The target is a DUF3515 domain-containing protein from Brachybacterium.

Target sequence: MRPAAASLAALAALACTSCATIQVPAGPDAADPACADVVRSAPRTLLDQSRHTTSSQGTLAWGSGDEAIVMRCGVTPPGPTSKMCTTLTDEHGREVDWIVEDDGSSDGVVRFTTYGRSPAIDLTVPREVAGDQPSAAALDLTEAVSGISASRNCLSVQDVQ

Starting binder sequence: MSEENKEFLKEYIRAYRKKKEEDPEGYMDEMMKIMLKQGFDMLSEENAKIIKDLAERGASKEEWEKAFRKIMKDLEKKYEEIIKEE

This is the structural model for those sequences.
């Protein structure tokens, strides 16, 4: 009992430690000082989910387990792509352009990657936590992302004079 | 051309050549969408006016393709000039 109890307690402690840390691969430029500023300024909640520790530099997560919303700063900026390019504008008029990858599945994720900013930031938003409004998570990151200057923007022919 | 637009042009031409080889039937539509969504500001003033006119008139697919082929000739020439200087 007592030797078995000590072994069970040790195994339980290791399991709890592993379950508390969300495994997130770092982006290649996660060490960029701008990413430290993004992590510092990111909100403590997204879609009513609390922020949690992650495994890697330049990364944050909200929520738990496989359903966490995950941010990675320092990912490779998107190149030429026909994927959806959209501007999200917050209540203060700040704009951030995002490349959006959404396969439409109810059990999948929607990925947002900043366009025209270096370092780039991606955000993975599970449909289970976001429902039909995954862009609300990206919109709530606007302040943190806006600290990185934009050099290019999503365009349309209507913007040309 | 700004340095940012030079870098985008290089990426765009590499993607164009790859897509043309991979999808000879669909590459023109995809590369045109990319140009309009991300690369319109790399175009010359003349070519930007051509695109705007086609959009305002609701031009035919044939007219769009003809204009795109002309624009791509101009962009490939610019790309070669940039690479030669580097």
């Amino acid at each position: 009992m007592r030797p078995a109890a000590a072994s069970l307690a040790a195994l339980a402690a290791l399991a709890c430690t592993s379950c508390a840390t969300i495994q997130v691969p770092a982006g290649p430029d996660a060490a960029d000082p701008a990413c430290a500023d993004v992590v510092r300024s990111a909100p403590r909640t997204l879609l009513d989910q609390s922020r949690h520790t992650t495994s890697s530099q330049g990364t944050l997560a909200w929520g738990s387990g496989d359903e966490a919303i995950v941010m990675r700063c320092g990912v490779t900026p998107p190149g030429p792509t026909s994927k959806m390019c959209t501007t999200l504008t917050d209540e203060h008029g700040r704009e951030v352009d995002w490349i959006v990858e959404d396969d439409g599945s109810s059990d999948g994720v929607v990925r947002f990657t900043t366009y025209g900013r270096s370092p780039a930031i991606d955000l993975t938003v599970p449909r289970e936590v976001a429902g039909d409004q995954p862009s609300a998570a990206a919109l709530d990151l606007t302040e943190a992302v806006s600290g990185i200057s934009a050099s290019r923007n999503c365009l349309s022919v209507q913007d040309v004079q | 051309m700004s340095e940012e637009n030079k870098e985008f042009l290089k990426e765009y031409i590499r993607a164009y050549r790859k897509k043309k080889e991979e999808d000879p039937e669909g590459y023109m539509d995809e590369m045109m969408k990319i140009m309009l969504k991300q690369g319109f500001d790399m175009l010359s003033e003349e070519n930007a006016k051509i695109i705007k006119d086609l959009a305002e008139r609701g031009a035919s697919k044939e007219e769009w393709e003809k204009a795109f082929r002309k624009i791509m000739k101009d962009l490939e020439k610019k790309y070669e000039e940039i690479i030669k200087e580097e």

All structures and effects on binding described here are computed, not measured.

## Design 1: p.Ala48Arg

The starting binder is our working design, and its Ala48, in helix 3, has no steady contact with the target. Arginine here is predicted to be deleterious. The model cannot place this variant confidently, so contacts offer no explanation.

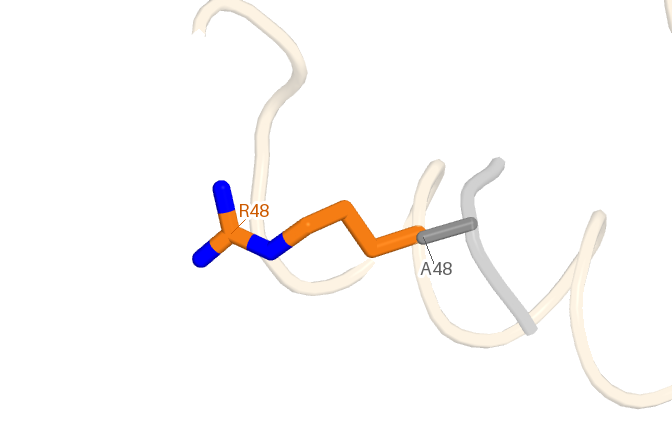
The p.Ala48Arg site, with the old side chain gray and the new one orange; target residues, blue in close-ups, are too distant to appear. Each close-up shows one of several predicted models, with close polar atoms joined by dashes; the text counts only contacts that most of the models share.

## Design 2: p.Phe8Ile

Isoleucine replaces Phe8, a helix 1 residue that rests against the target's Pro80 and Arg152. The edit is expected to reduce affinity sharply. No reliable binding mode emerges, perhaps because a branched side chain cannot reproduce the flat face that a ring offers proline and arginine.

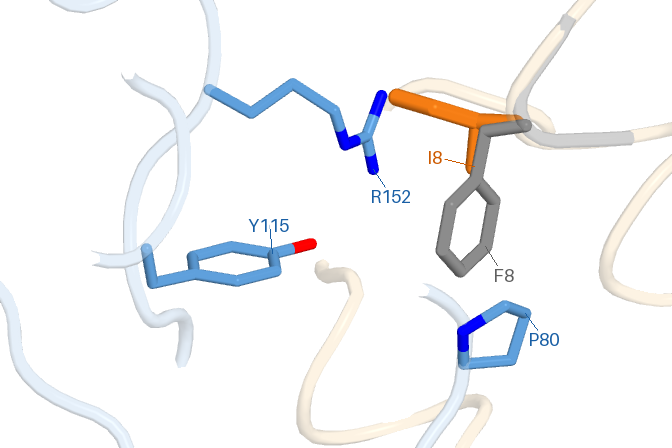
The p.Phe8Ile variant laid onto the earlier pose, with target Pro80, Tyr115 and Arg152.

## Design 3: p.Glu30Gln

Glu30, in the binder's helix 2, only grazes target Ser82. Swapping it for glutamine is predicted to destabilize the complex greatly. The binder's placement becomes uncertain. Losing the negative charge may matter, but so faint a contact does not explain the result.

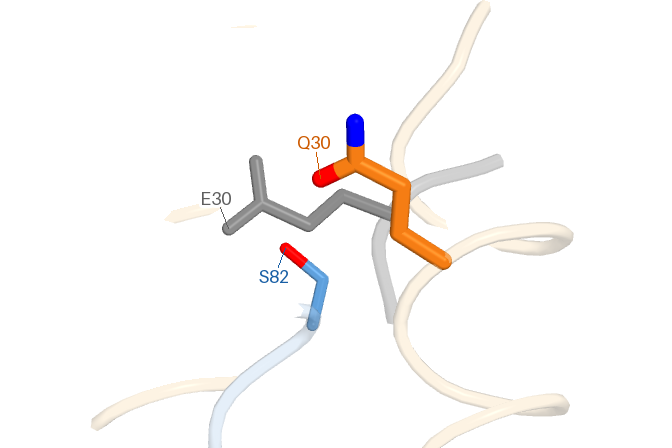
The p.Glu30Gln edit beside target Ser82.

## Design 4: p.Phe8Leu

This time leucine takes over from Phe8 against target Pro80 and Arg152. By the score, the design is far inferior. It has no dependable pose, which suggests that hydrophobicity alone cannot stand in for the ring.

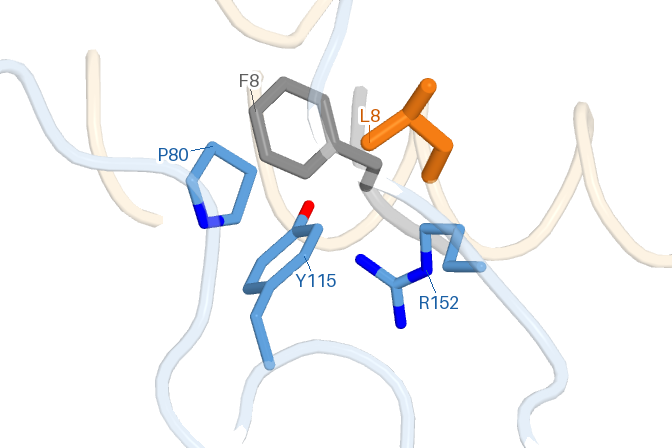
The p.Phe8Leu edit with target Pro80, Tyr115 and Arg152.

## Design 5: p.Phe8Tyr/p.Gly39Leu

One edit adds a hydroxyl to the ring touching target Pro80 and Arg152. The other puts leucine at Gly39 in helix 2, which brushes target Arg152 and Leu155. Together they are expected to reduce affinity. The complex is not confidently modelled; either enlargement could crowd the interface, but their effects cannot be separated.

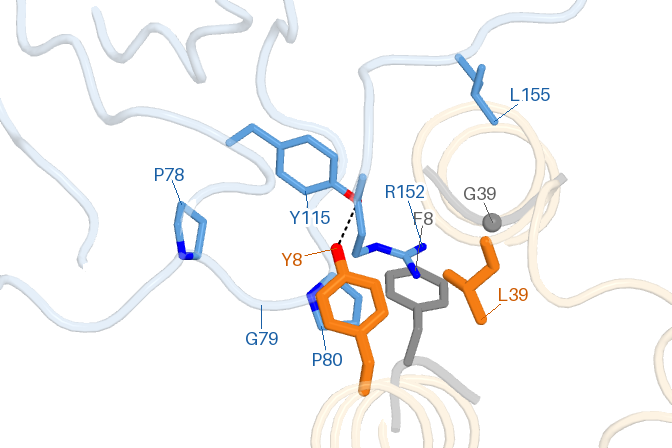
The p.Phe8Tyr/p.Gly39Leu edits near target Pro80, Tyr115, Arg152 and Leu155.

## Design 6: p.Phe40Leu

Phe40 in helix 2 lies against target Leu155 and Val160. Changing it to leucine is predicted to stabilize the complex substantially, and this becomes the working design.

Leu40 keeps both partners and adds target Ser156 and Val157, although binder Gln38 loses its packing against target Pro80. A smaller, more flexible hydrophobic side chain probably fits this largely aliphatic stretch better than a rigid ring.

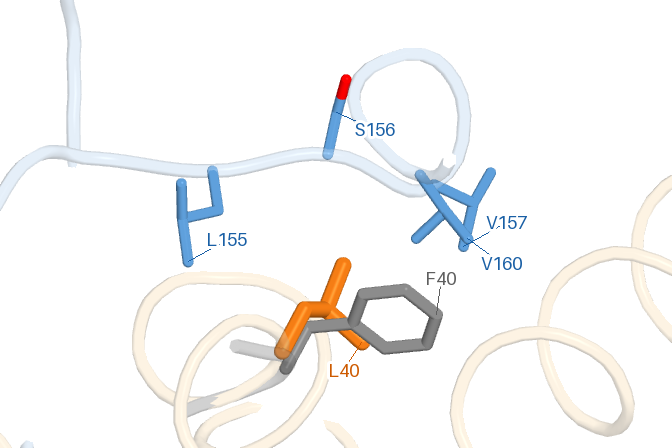
The p.Phe40Leu edit among target Leu155, Ser156, Val157 and Val160.

## Design 7: p.Phe8Tyr/p.Gln38Ile

Tyrosine again replaces Phe8 beside target Pro80 and Arg152, while isoleucine replaces Gln38 in helix 2. That glutamine hydrogen-bonds to the target's Thr81 backbone, leans on its Tyr115, and bonds through its own backbone to target Arg152. The pair is predicted to be strongly deleterious. No trustworthy pose results. Isoleucine cannot form side-chain hydrogen bonds, a plausible cost, though the tyrosine may share the blame.

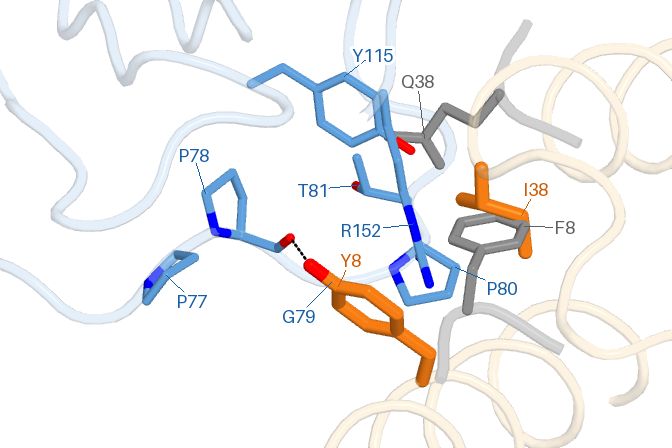
The p.Phe8Tyr/p.Gln38Ile edits near target Pro80, Thr81, Tyr115 and Arg152.

## Design 8: p.Phe8Gln/p.Ala48Met

Glutamine removes the ring from target Pro80 and Arg152, and methionine extends Ala48, which now just reaches target Val160. A large reduction in affinity is expected. The binding geometry is unresolved; losing the ring is a likely cause, but neither edit is tested alone.

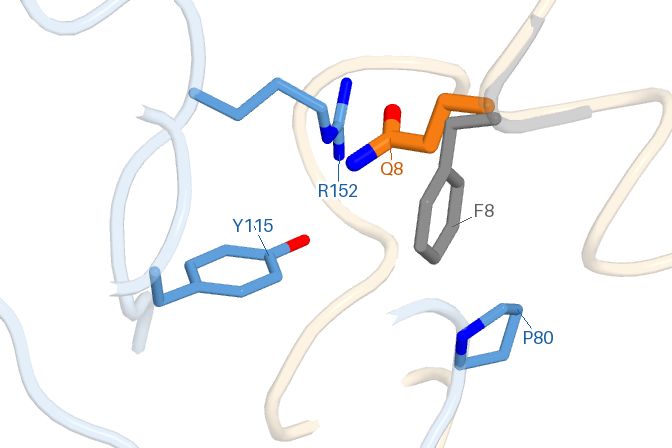
The p.Phe8Gln edit laid onto the earlier pose, with target Pro80, Tyr115 and Arg152.

## Design 9: p.Asn5Tyr

Asn5 in helix 1 hydrogen-bonds to target Arg152. With tyrosine in its place, the design is far inferior by the score. The model finds no convincing arrangement, possibly because the bulky ring fits poorly beside that arginine.

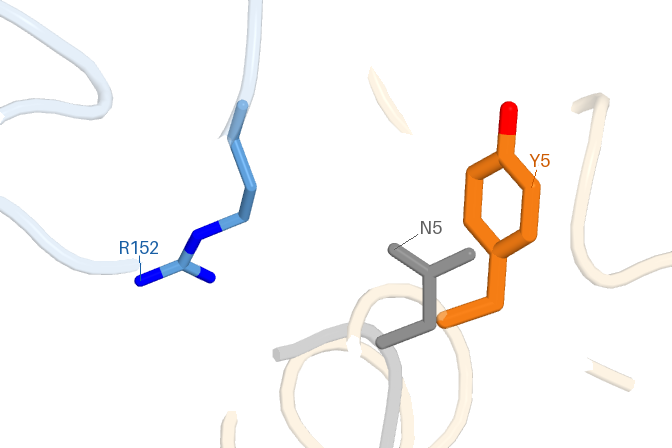
The p.Asn5Tyr edit beside target Arg152.

## Design 10: p.Glu4Asn/p.Ala15Leu

Both edits fall in helix 1, where Glu4 sits against target Ser151 and Ala15 has no lasting contact. The combination is expected to enhance affinity, and both join Leu40 in the working design.

Asn4 only skims target Ser151 and Arg152, whereas Leu15 settles against target Pro80. Covering more of the proline's nonpolar ring could explain the gain, though removing a charge at position 4 may also contribute.

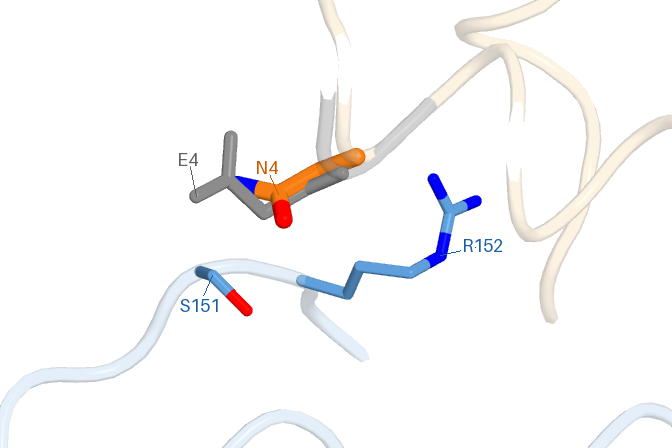
The p.Glu4Asn edit with target Ser151 and Arg152.

## Design 11: p.Gln38Val/p.Ile51Tyr

Valine replaces Gln38, the partner of target Thr81, Tyr115 and Arg152. Tyrosine replaces Ile51 in helix 3, which lightly touches target Val157. These edits are predicted to destabilize the complex severely.

Val38 keeps the Tyr115 and Arg152 contacts and meets target Cys85, but the hydrogen bond to Thr81 is gone. Despite some new packing elsewhere, binder Leu15 and Leu40 also lose target Pro80 and Val160, respectively. The missing bond may matter, although Tyr51's role is not isolated.

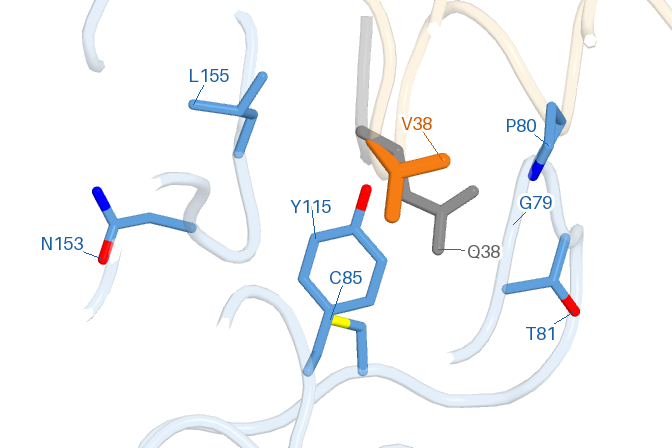
The p.Gln38Val edit amid target residues including Pro80, Thr81, Cys85 and Tyr115.

## Design 12: p.Leu40Gln

Leu40, currently nestled against target Leu155, Ser156 and Val160, becomes glutamine. The prediction is strongly deleterious.

Of those partners, Gln40 holds only Leu155. Binder Asp41 loses its salt bridge to target Arg152 and its contact with Leu155, and binder Lys52 no longer bonds to the backbone of target Val160. Binder Asn4 gains contacts, apparently too little to compensate. A polar amide seems ill suited to this hydrophobic patch, and poor packing may loosen its neighbours.

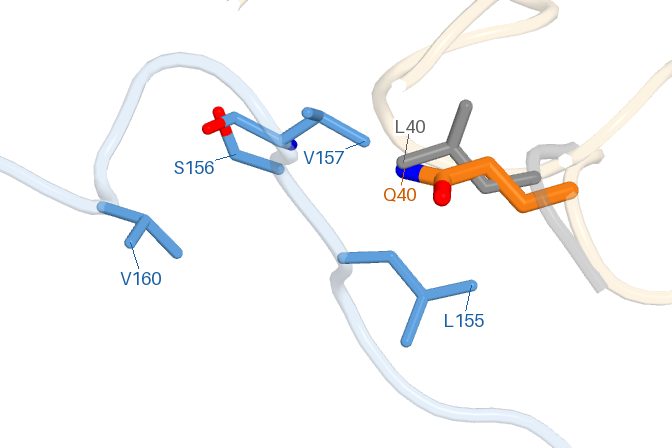
The p.Leu40Gln edit with target Leu155, Ser156, Val157 and Val160.

## Design 13: p.Lys37Gln

Lys37 in helix 2 shares a backbone-to-backbone hydrogen bond with target Leu155. Glutamine here is predicted to be beneficial and is carried into the working design.

Gln37 preserves that bond, packs against target Cys85, and hydrogen-bonds to the target backbone at Thr81, Lys83 and Cys85. Binder Lys33 and Gln38 also gain bonds to the backbone of target Ser82 and Gly79, respectively. Unlike lysine's amine, an amide can both donate and accept hydrogen bonds, which likely suits this exposed backbone.

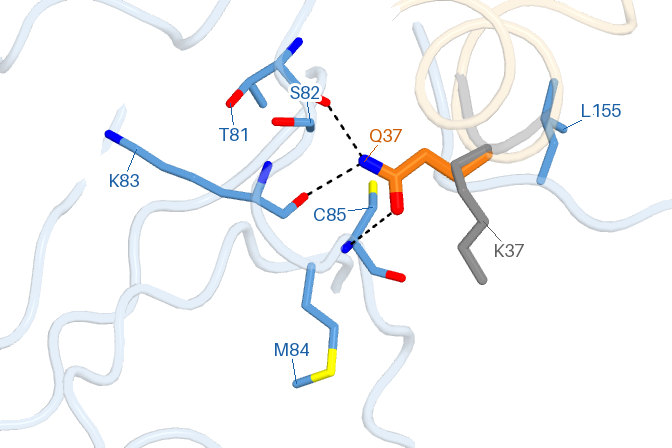
The p.Lys37Gln edit alongside target Thr81 through Cys85 and Leu155.

## Design 14: p.Asn5Glu

Glutamate replaces Asn5, the hydrogen-bond partner of target Arg152. The edit is predicted to be neutral and is not kept. Glu5 scarcely reaches the arginine despite their opposite charges. Binder Asn4 now bonds to it instead, and Gln38 bonds to target Tyr115, which may offset the loss.

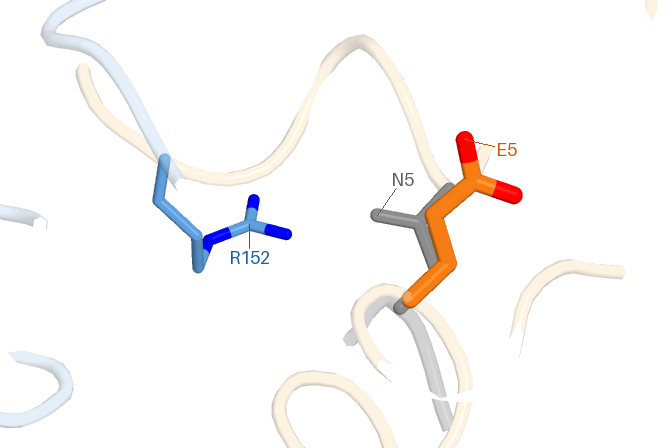
The p.Asn5Glu edit beside target Arg152.

## Design 15: p.Phe8Val

Phe8, still against target Pro80 and Arg152, shrinks to valine. The result is inferior by the score.

Val8 reaches Arg152 but not Pro80. Binder Glu11 gains a salt bridge to target Arg152, among other new contacts, but binder Asn5 and Gln37 lose their bonds to target Arg152 and Thr81, respectively. Valine appears too short to span the two target loops.

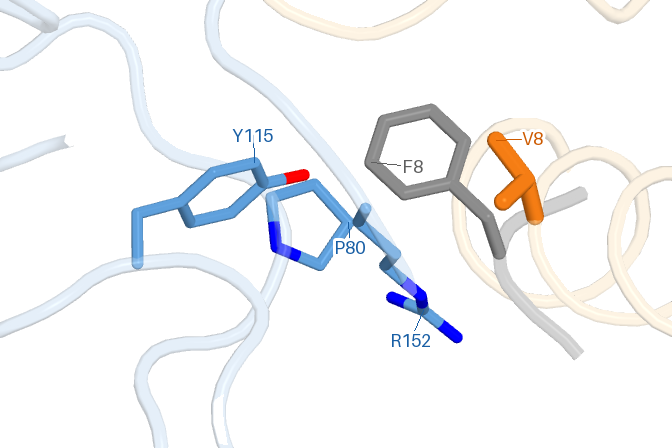
The p.Phe8Val edit with target Pro80, Tyr115 and Arg152.

## Design 16: p.Ala67Val

Ala67 in helix 4 makes no consistent target contact. Valine is expected to leave affinity about the same, so the working design stands. Binder Ala48 picks up packing with target Val160, but Val67 remains off the interface, which probably explains the indifference.

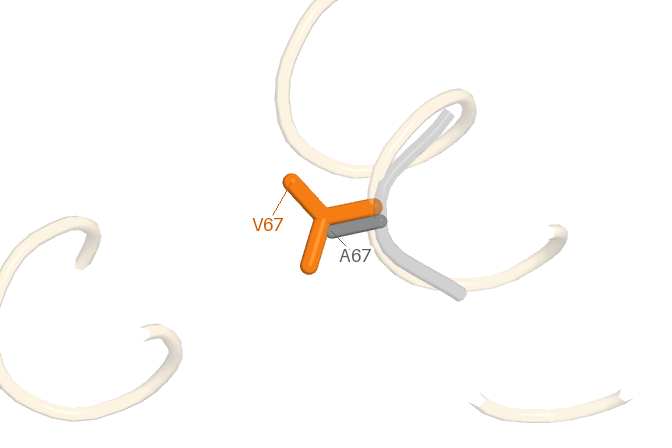
The p.Ala67Val site, with no target residue near enough to draw.

## Design 17: p.Phe8Asp

Aspartate puts a negative charge where Phe8 meets target Pro80 and Arg152. This is predicted to destabilize the complex greatly. The binder cannot be placed with confidence, suggesting that any attraction to the arginine fails to replace the ring's packing.

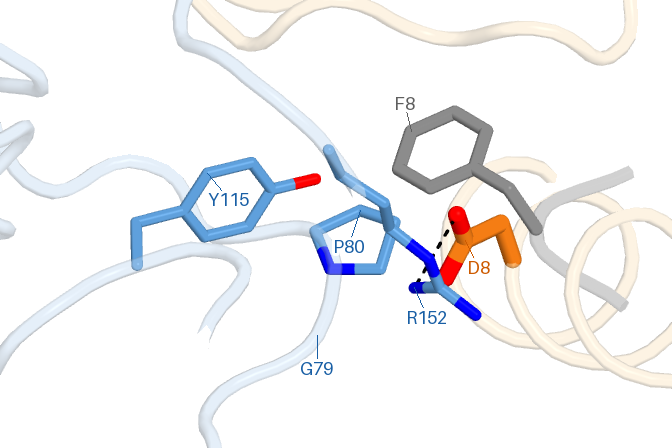
The p.Phe8Asp edit with target Gly79, Pro80, Tyr115 and Arg152.

## What this target wants

The best of the series is design 13, carrying p.Glu4Asn/p.Ala15Leu/p.Lys37Gln/p.Phe40Leu. It is far superior to the start by the score, and its interface is confidently predicted.

Final binder sequence: MSENNKEFLKEYIRLYRKKKEEDPEGYMDEMMKIMLQQGLDMLSEENAKIIKDLAERGASKEEWEKAFRKIMKDLEKKYEEIIKEE

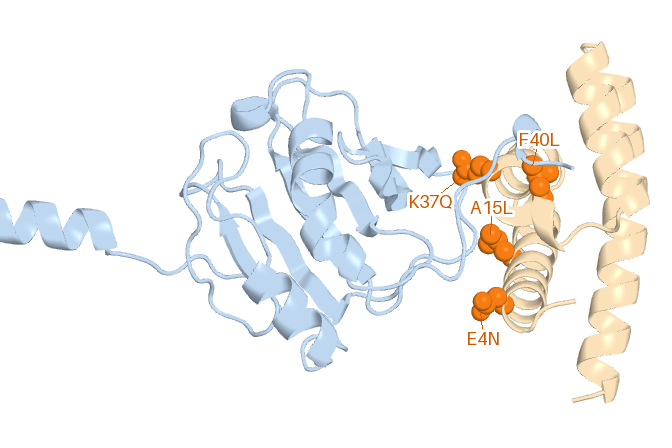
The final complex, with the target pale blue, the binder pale orange, and side chains that differ from the start as orange spheres.

The predictions favor a binder that grips two target stretches, Gly79 to Cys85 and Arg152 to Val160. Helix 2 carries much of this interface. Glutamines at binder positions 37 and 38 hydrogen-bond to the target backbone, though Gln38 is only replaced alongside other edits. At position 40, leucine is preferred over phenylalanine or glutamine against target Leu155 and Val160. Nearby, binder Asp41 pairs with target Arg152, and binder Lys52 bonds to the backbone of target Val160.

On helix 1, the predictions favor phenylalanine at position 8, bridging target Pro80 and Arg152. Leu15 adds nonpolar cover for that proline, with its benefit seen only together with Asn4. Position 5 accepts asparagine or glutamate.

The predictions argue against smaller or polar replacements for binder Phe8, tyrosine at 5, a polar amide at 40 and, less certainly, branched hydrophobic residues at 38. They also disfavor glutamine at 30 and arginine at 48, so a position with little target contact is not necessarily free to change.